Scientist: The target is CheD, a chemotaxis protein from Vibrio caribbeanicus: MSKIYVPIGEYRVGNSKDVLHALLGSCVGVAILCAKKDVYGLAHCLLPSAECGQSSGDSRYVDRAIYALLDEMKLLAHEYKYANAVIAGGGNMTMPESTESNKLIGDANVREAEACLNKLGIHISHKDTLGMEGRKMIVYGLDNSCEIQMISRNSAS

The starting binder is a nanobody: QVQLQESGGGLVQAGGSLRLSCAKSGRNFFFLSMGWFRQAPGKEREFVAAIRHNPEEPNYADSVKGRFTILRDKGMNTAYLQMNSLEPEDTAVYYCAAARESTDNEELYLFWGQGTQVTVSS

Structure prediction before any mutation:
Amino acid sequence: MSKIYVPIGEYRVGNSKDVLHALLGSCVGVAILCAKKDVYGLAHCLLPSAECGQSSGDSRYVDRAIYALLDEMKLLAHEYKYANAVIAGGGNMTMPESTESNKLIGDANVREAEACLNKLGIHISHKDTLGMEGRKMIVYGLDNSCEIQMISRNSAS
Amino acid sequence: QVQLQESGGGLVQAGGSLRLSCAKSGRNFFFLSMGWFRQAPGKEREFVAAIRHNPEEPNYADSVKGRFTILRDKGMNTAYLQMNSLEPEDTAVYYCAAARESTDNEELYLFWGQGTQVTVSS
Repeated sequence: MSKIYVPIGEYRVGNSKDVLHALLGSCVGVAILCAKKDVYGLAHCLLPSAECGQSSGDSRYVDRAIYALLDEMKLLAHEYKYANAVIAGGGNMTMPESTESNKLIGDANVREAEACLNKLGIHISHKDTLGMEGRKMIVYGLDNSCEIQMISRNSAS
Repeated sequence: QVQLQESGGGLVQAGGSLRLSCAKSGRNFFFLSMGWFRQAPGKEREFVAAIRHNPEEPNYADSVKGRFTILRDKGMNTAYLQMNSLEPEDTAVYYCAAARESTDNEELYLFWGQGTQVTVSS
């Protein structure tokens, strides 16, 4: 069993022998699981959308990271219907609870992830997003599963 | 690691109905295909039904088609086998199992439950 940490702005791909994980604050984690092809991916994104003309490989941006992840997983468009996506994170880690959604980068990251996956026809099977908590996102390749553990932003000193 | 738990087995009269459940332990969201197999006394274990998590594509053995329905609980790690118009020949231990594909090939199933007894009296 190989444990693979996914740093901010990066993505990793694994198979049934791997466990992928990321610690998420206002960043969004996007997991894509395809048991049929024994391939799993996790992207750890900090920004919602890249400007037009930016490198397609810049995985700091949600829209770019999802495409890069799918390419690294070697998933073809006709195979997207067999994949399951999980979105986690996008929490308000630093702003007051009353802060409007349109001023929160986490909310923007989640919205971009949803929009991108929907446009690609990839089923979003679960979401655990927003709020004021951090999260640990774990993809278990062995049983094609995903776990999300909440982490209090006040106790994570 | 992965534990599958069947429930809902028991004794039922011919012509009756029974619903079996299969739940995965833990709080992980689980995306493998789920299947049901059965083994009658003195016989080999045989395929009954399977269903993919997404897209949901049920598959049935010819002997149960039209009488049994496999269902999956969205967002939960549970599969069901609704068995209608039960016959004494349906008497068996029923096993749930999980695989990477919806298949009738038991050798491709990675995880198995303990089994639950279904007895159909005439």

Where does it sit?

Colleague: Across strands carrying the target's N84, H126 and C146, and helices carrying K36, Y82 and D143. Numbering is sequential along each chain. Every structure and binding effect here is computed rather than measured.

Scientist: The binder's L32, in CDR1, rests against the target's D143 and N144. If you tried L32I, what would you anticipate?

Colleague: A decline in predicted binding. Isoleucine only grazes those residues. The binder's R100 gains contact with the target's S16 and L142 but loses its hydrogen bond to Y40, and the binder's E101 loses its salt bridge to K36. Branching near the backbone may fit poorly here.

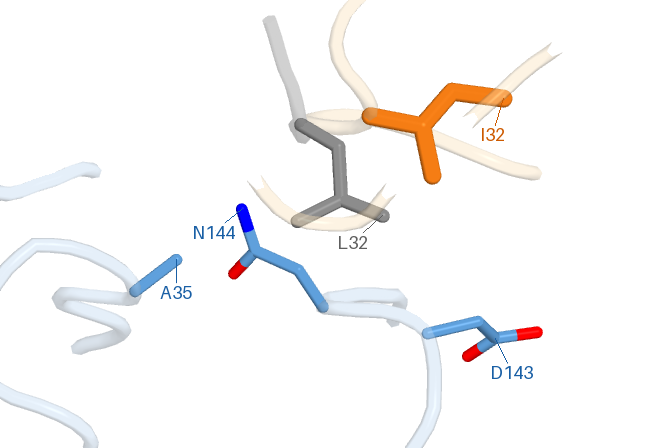
L32I beside the target's D143 and N144, with the old side chain gray, the new orange and target residues blue. Throughout, dashed lines are the polar contacts of just the one model drawn; the discussion ignores those that don't recur across predictions.

Scientist: The binder's F29, also in CDR1, touches the target's H126 and pairs backbones with C146. Gain, loss or no change from F29L?

Colleague: A predicted gain, so the swap is kept. Leucine preserves both contacts and adds packing against the target's V86 and C146, perhaps because it settles in more easily than a rigid ring.

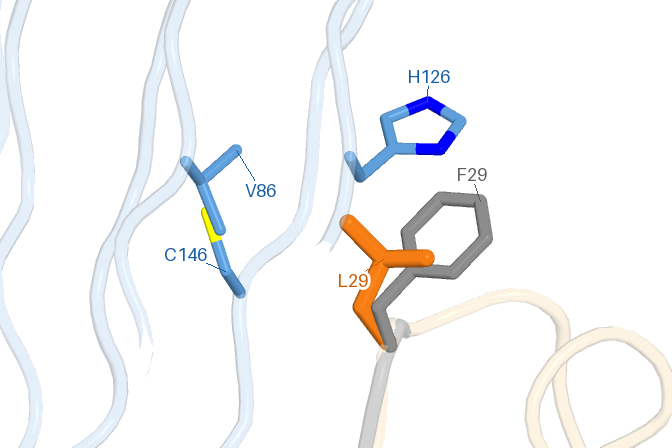
F29L beside the target's V86, H126 and C146.

Scientist: In CDR2, N54 hydrogen-bonds to the target's K81 backbone and touches H123. With N54P, would binding suffer?

Colleague: Yes, the prediction is far worse. Proline keeps H123, and both its backbone and the binder's H53 bond to the target's N84, but the K81 bond disappears. Losing a side chain that hydrogen-bonds probably matters.

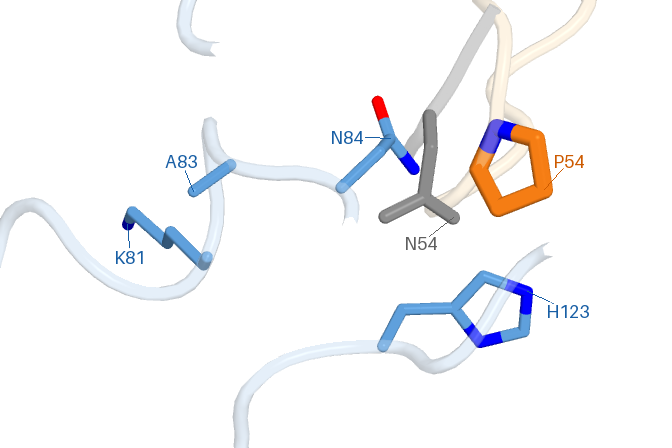
N54P with the target's K81, N84 and H123.

Scientist: E101, in CDR3, forms a salt bridge with the target's K36. Does E101L make a stronger partner than the best design so far?

Colleague: No, a much weaker one is predicted, with no reliable placement on the target. Removing negative charge near a lysine may contribute, but the cause is uncertain.

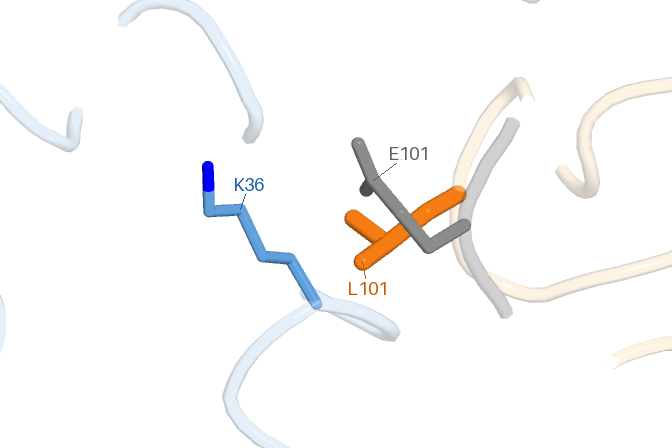
E101L with the target's K36.

Scientist: H53, in CDR2, only brushes the target's N84 and S125. What would you anticipate from H53F?

Colleague: A predicted improvement, and it joins F29L. Phenylalanine makes no lasting target contact, but the nanobody shifts. Its R27 gains a hydrogen bond to the target's Y140 and a salt bridge with E147. The binder's V2 and L29 leave D143 and V86 respectively, and its N28 loses a bond to S145. The benefit may come from the new pose, though local contacts don't explain the shift.

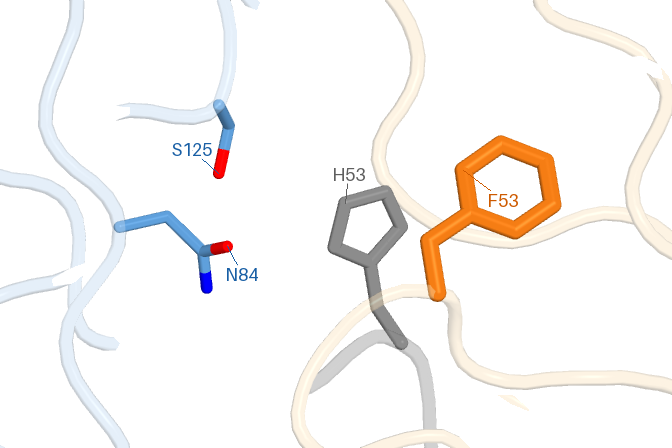
H53F near the target's N84 and S125.

Scientist: R100, in CDR3, now forms a salt bridge with the target's D38, bonds to Y40, L142 and N144, and touches D143. Gain, loss or no change from R100K?

Colleague: Essentially no predicted change, so arginine stays. Lysine keeps the links to D38, Y40 and N144, losing L142 while touching A35. A long, positive side chain seems to be what counts.

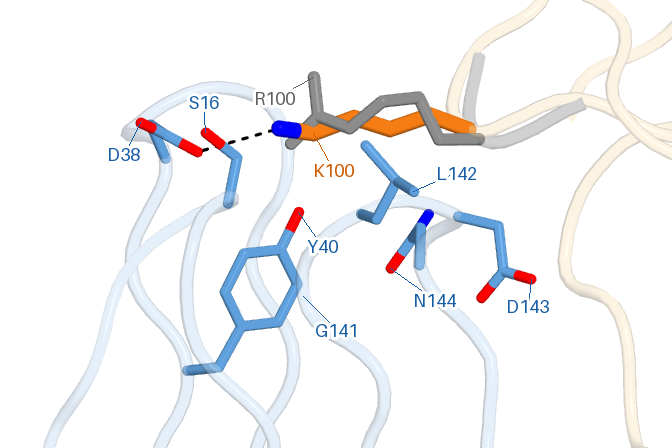
R100K among the target's D38, Y40, L142 and N144.

Scientist: In this pose, the binder's E101 has no consistent target contact. If E101L were made now, would binding suffer?

Colleague: Yes, modelled binding suffers greatly. Leucine touches the target's A35, while the binder's R100 loses its bond to Y40. Glutamate may help indirectly, through its charge or by positioning its neighbour.

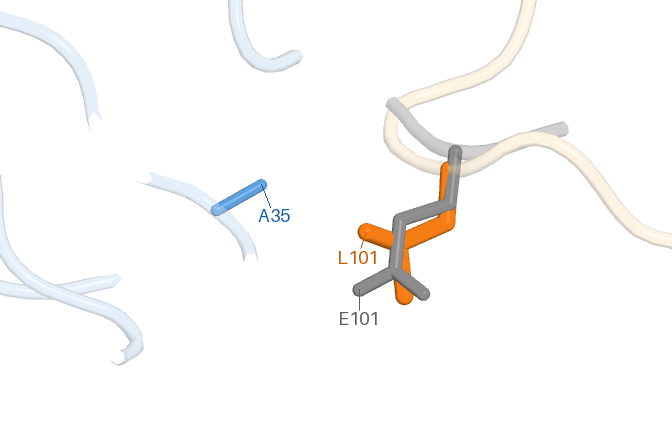
E101L beside the target's A35.

Scientist: The binder's N54 now bonds to the target's N84 through both backbone and side chain, and touches H123. Could you check whether N54E makes a stronger partner?

Colleague: The prediction is a far weaker one. Glutamate keeps the backbone bond and H123 and reaches S125, but loses the side-chain bond. The binder's R52 also replaces P55 against the target's Y82. Unlike an amide, a carboxylate cannot donate hydrogen bonds, which may be the trouble.

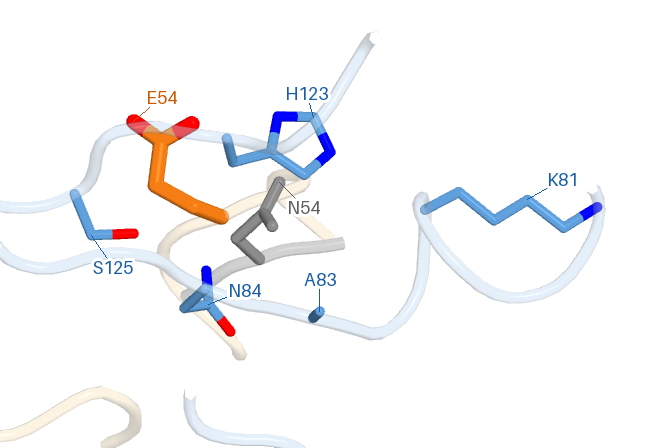
N54E with the target's N84, H123 and S125.

Scientist: Starting from those same N84 and H123 contacts, what would you expect of N54T?

Colleague: A steep computed decline. Threonine also keeps the backbone bond and touches H123 and S125, without a side-chain bond to N84. The binder's P55 moves from Y82 to H123, and its L32 leaves N144. The short hydroxyl apparently cannot stand in for the amide.

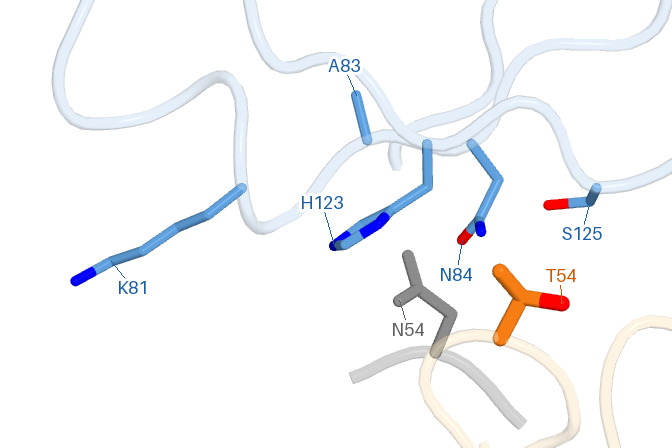
N54T with the target's N84, H123 and S125.

Scientist: F31, in CDR1, now just skims the target's S145. Gain, loss or no change from F31K?

Colleague: A large predicted loss, with no dependable pose. So faint a contact doesn't explain that. Perhaps the ring supports the loop's shape.

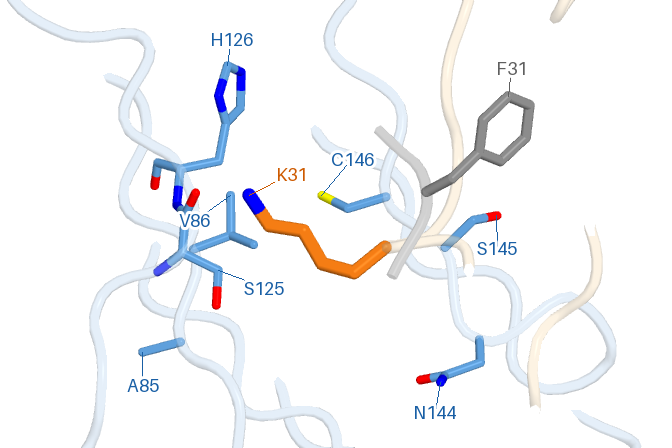
F31K laid onto the earlier design's pose, near the target's V86, N144 and S145.

Scientist: Would binding suffer with N54S, at the binder position that holds the target's N84 and H123?

Colleague: Yes, severely, in the prediction. Serine keeps both bonds to N84 but loses H123. Glutamate and threonine kept that packing and lost the side-chain bond, so this position seems to need both.

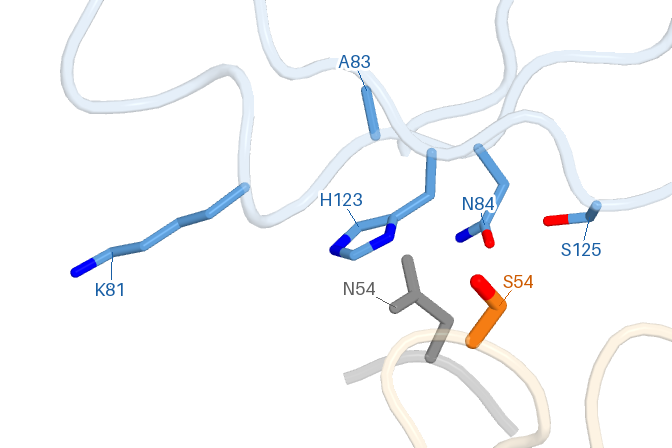
N54S with the target's N84 and H123.

Scientist: And F31S, replacing the binder's ring that skims S145 with something small? Is that a stronger partner?

Colleague: No, it is predicted to be much weaker, again without a trustworthy pose. Both a long charged residue and a small polar one fare badly, suggesting a need for hydrophobic or aromatic bulk.

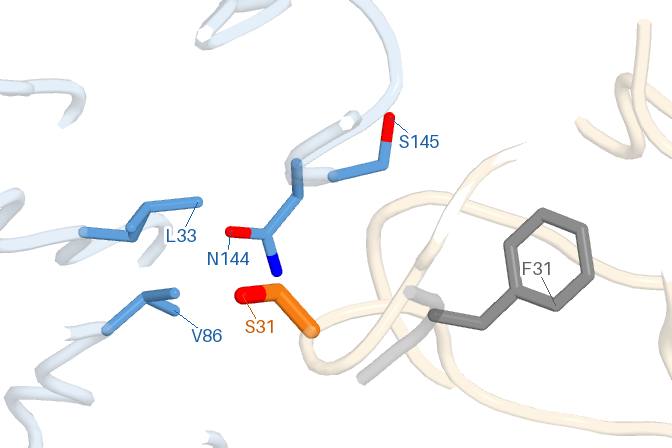
F31S laid onto the earlier design's pose, near the target's L33, V86, N144 and S145.

Scientist: In CDR1, it is now F30 that pairs backbones with the target's C146, while leaning on S125 and H126. What would you anticipate from F30L?

Colleague: A predicted decline. Leucine keeps the backbone bond and H126, but trades S125 for packing against C146. The broad ring may cover this surface better. The same substitution helped at position 29, so neighbours can have different needs.

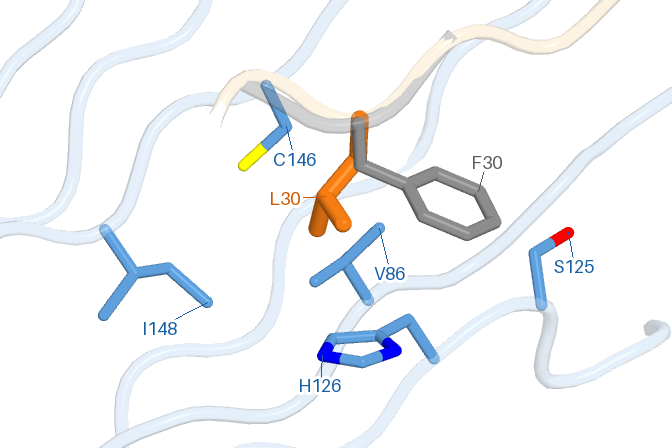
F30L beside the target's S125, H126 and C146.

Scientist: The binder's L32 now nestles against the target's L33, N84 and N144. Gain, loss or no change from L32T?

Colleague: A modelled loss. Threonine hydrogen-bonds to N144 but gives up L33 and N84. The binder's N28 and F30 rearrange their contacts, and its N54 loses its bonds to N84. Like isoleucine, threonine branches near the backbone, so leucine's shape probably matters.

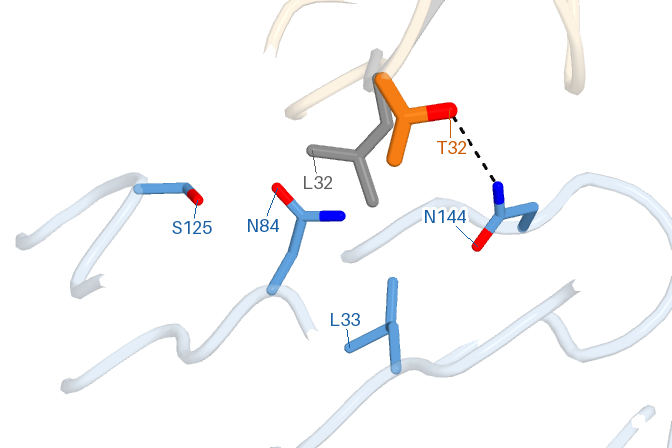
L32T with the target's L33, N84 and N144.

Scientist: L110, in CDR3, lies against the target's L142 and D143. If L110F were made, would binding suffer?

Colleague: No, predicted binding improves, and the swap is kept. Phenylalanine touches the same residues. The binder's R100 gains a bond to the target's G141 backbone, its E101 meets A35, and its F111 leaves D143. The larger ring may cover this patch more fully and reseat the loop.

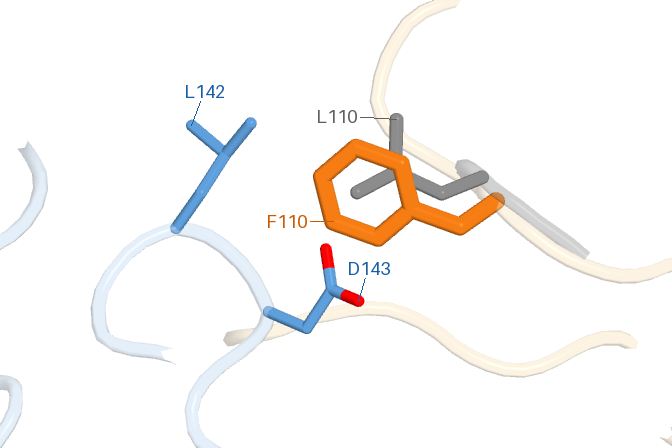
L110F against the target's L142 and D143.

Scientist: The binder's N54 now bonds to the target's A83 backbone as well as N84, still touching H123. Does N54P make a stronger partner than the best design so far?

Colleague: No, a far weaker one is predicted. Proline rests against N84 and H123 without any of those hydrogen bonds, again suggesting that packing alone is insufficient.

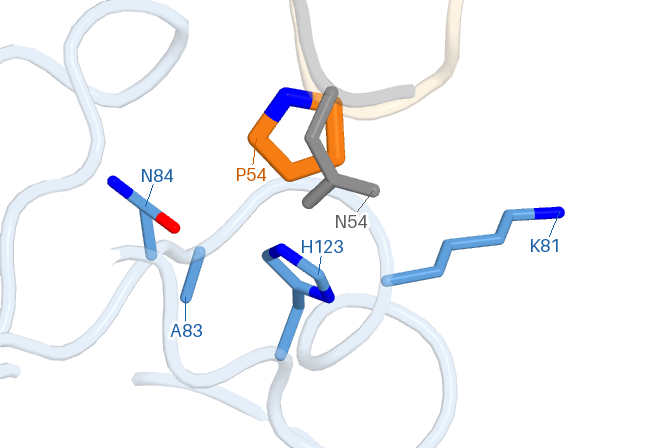
N54P with the target's A83, N84 and H123.

Scientist: Which design comes out best overall?

Colleague: The one carrying F29L/H53F/L110F, predicted to bind far better than the start, with a confidently modelled interface: QVQLQESGGGLVQAGGSLRLSCAKSGRNLFFLSMGWFRQAPGKEREFVAAIRFNPEEPNYADSVKGRFTILRDKGMNTAYLQMNSLEPEDTAVYYCAAARESTDNEELYFFWGQGTQVTVSS

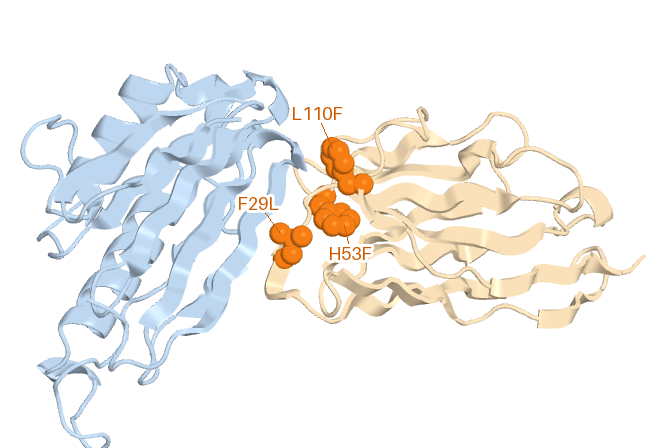
The final complex, target pale blue and binder pale orange, with side chains that differ from the start as orange spheres.

Scientist: So what does this target want from a binder?

Colleague: The predictions favor a CDR1 that pairs backbones with the target's C146 and I148, with R27 reaching the target's E147, leucines at 29 and 32, and phenylalanines at 30 and 31. In CDR2, they favor phenylalanine at 53 and especially asparagine at 54, which bonds to the target's A83 and N84 while touching H123. In CDR3, they favor a positive side chain at 100 facing the target's D38, glutamate at 101, and a ring at 110 over the target's L142 and D143.

They argue against replacing the binder's N54, branching near the backbone at 32, polar residues at 31, and leucine at 30 or 101. As F31 and E101 suggest, a residue with little target contact may still be costly to change.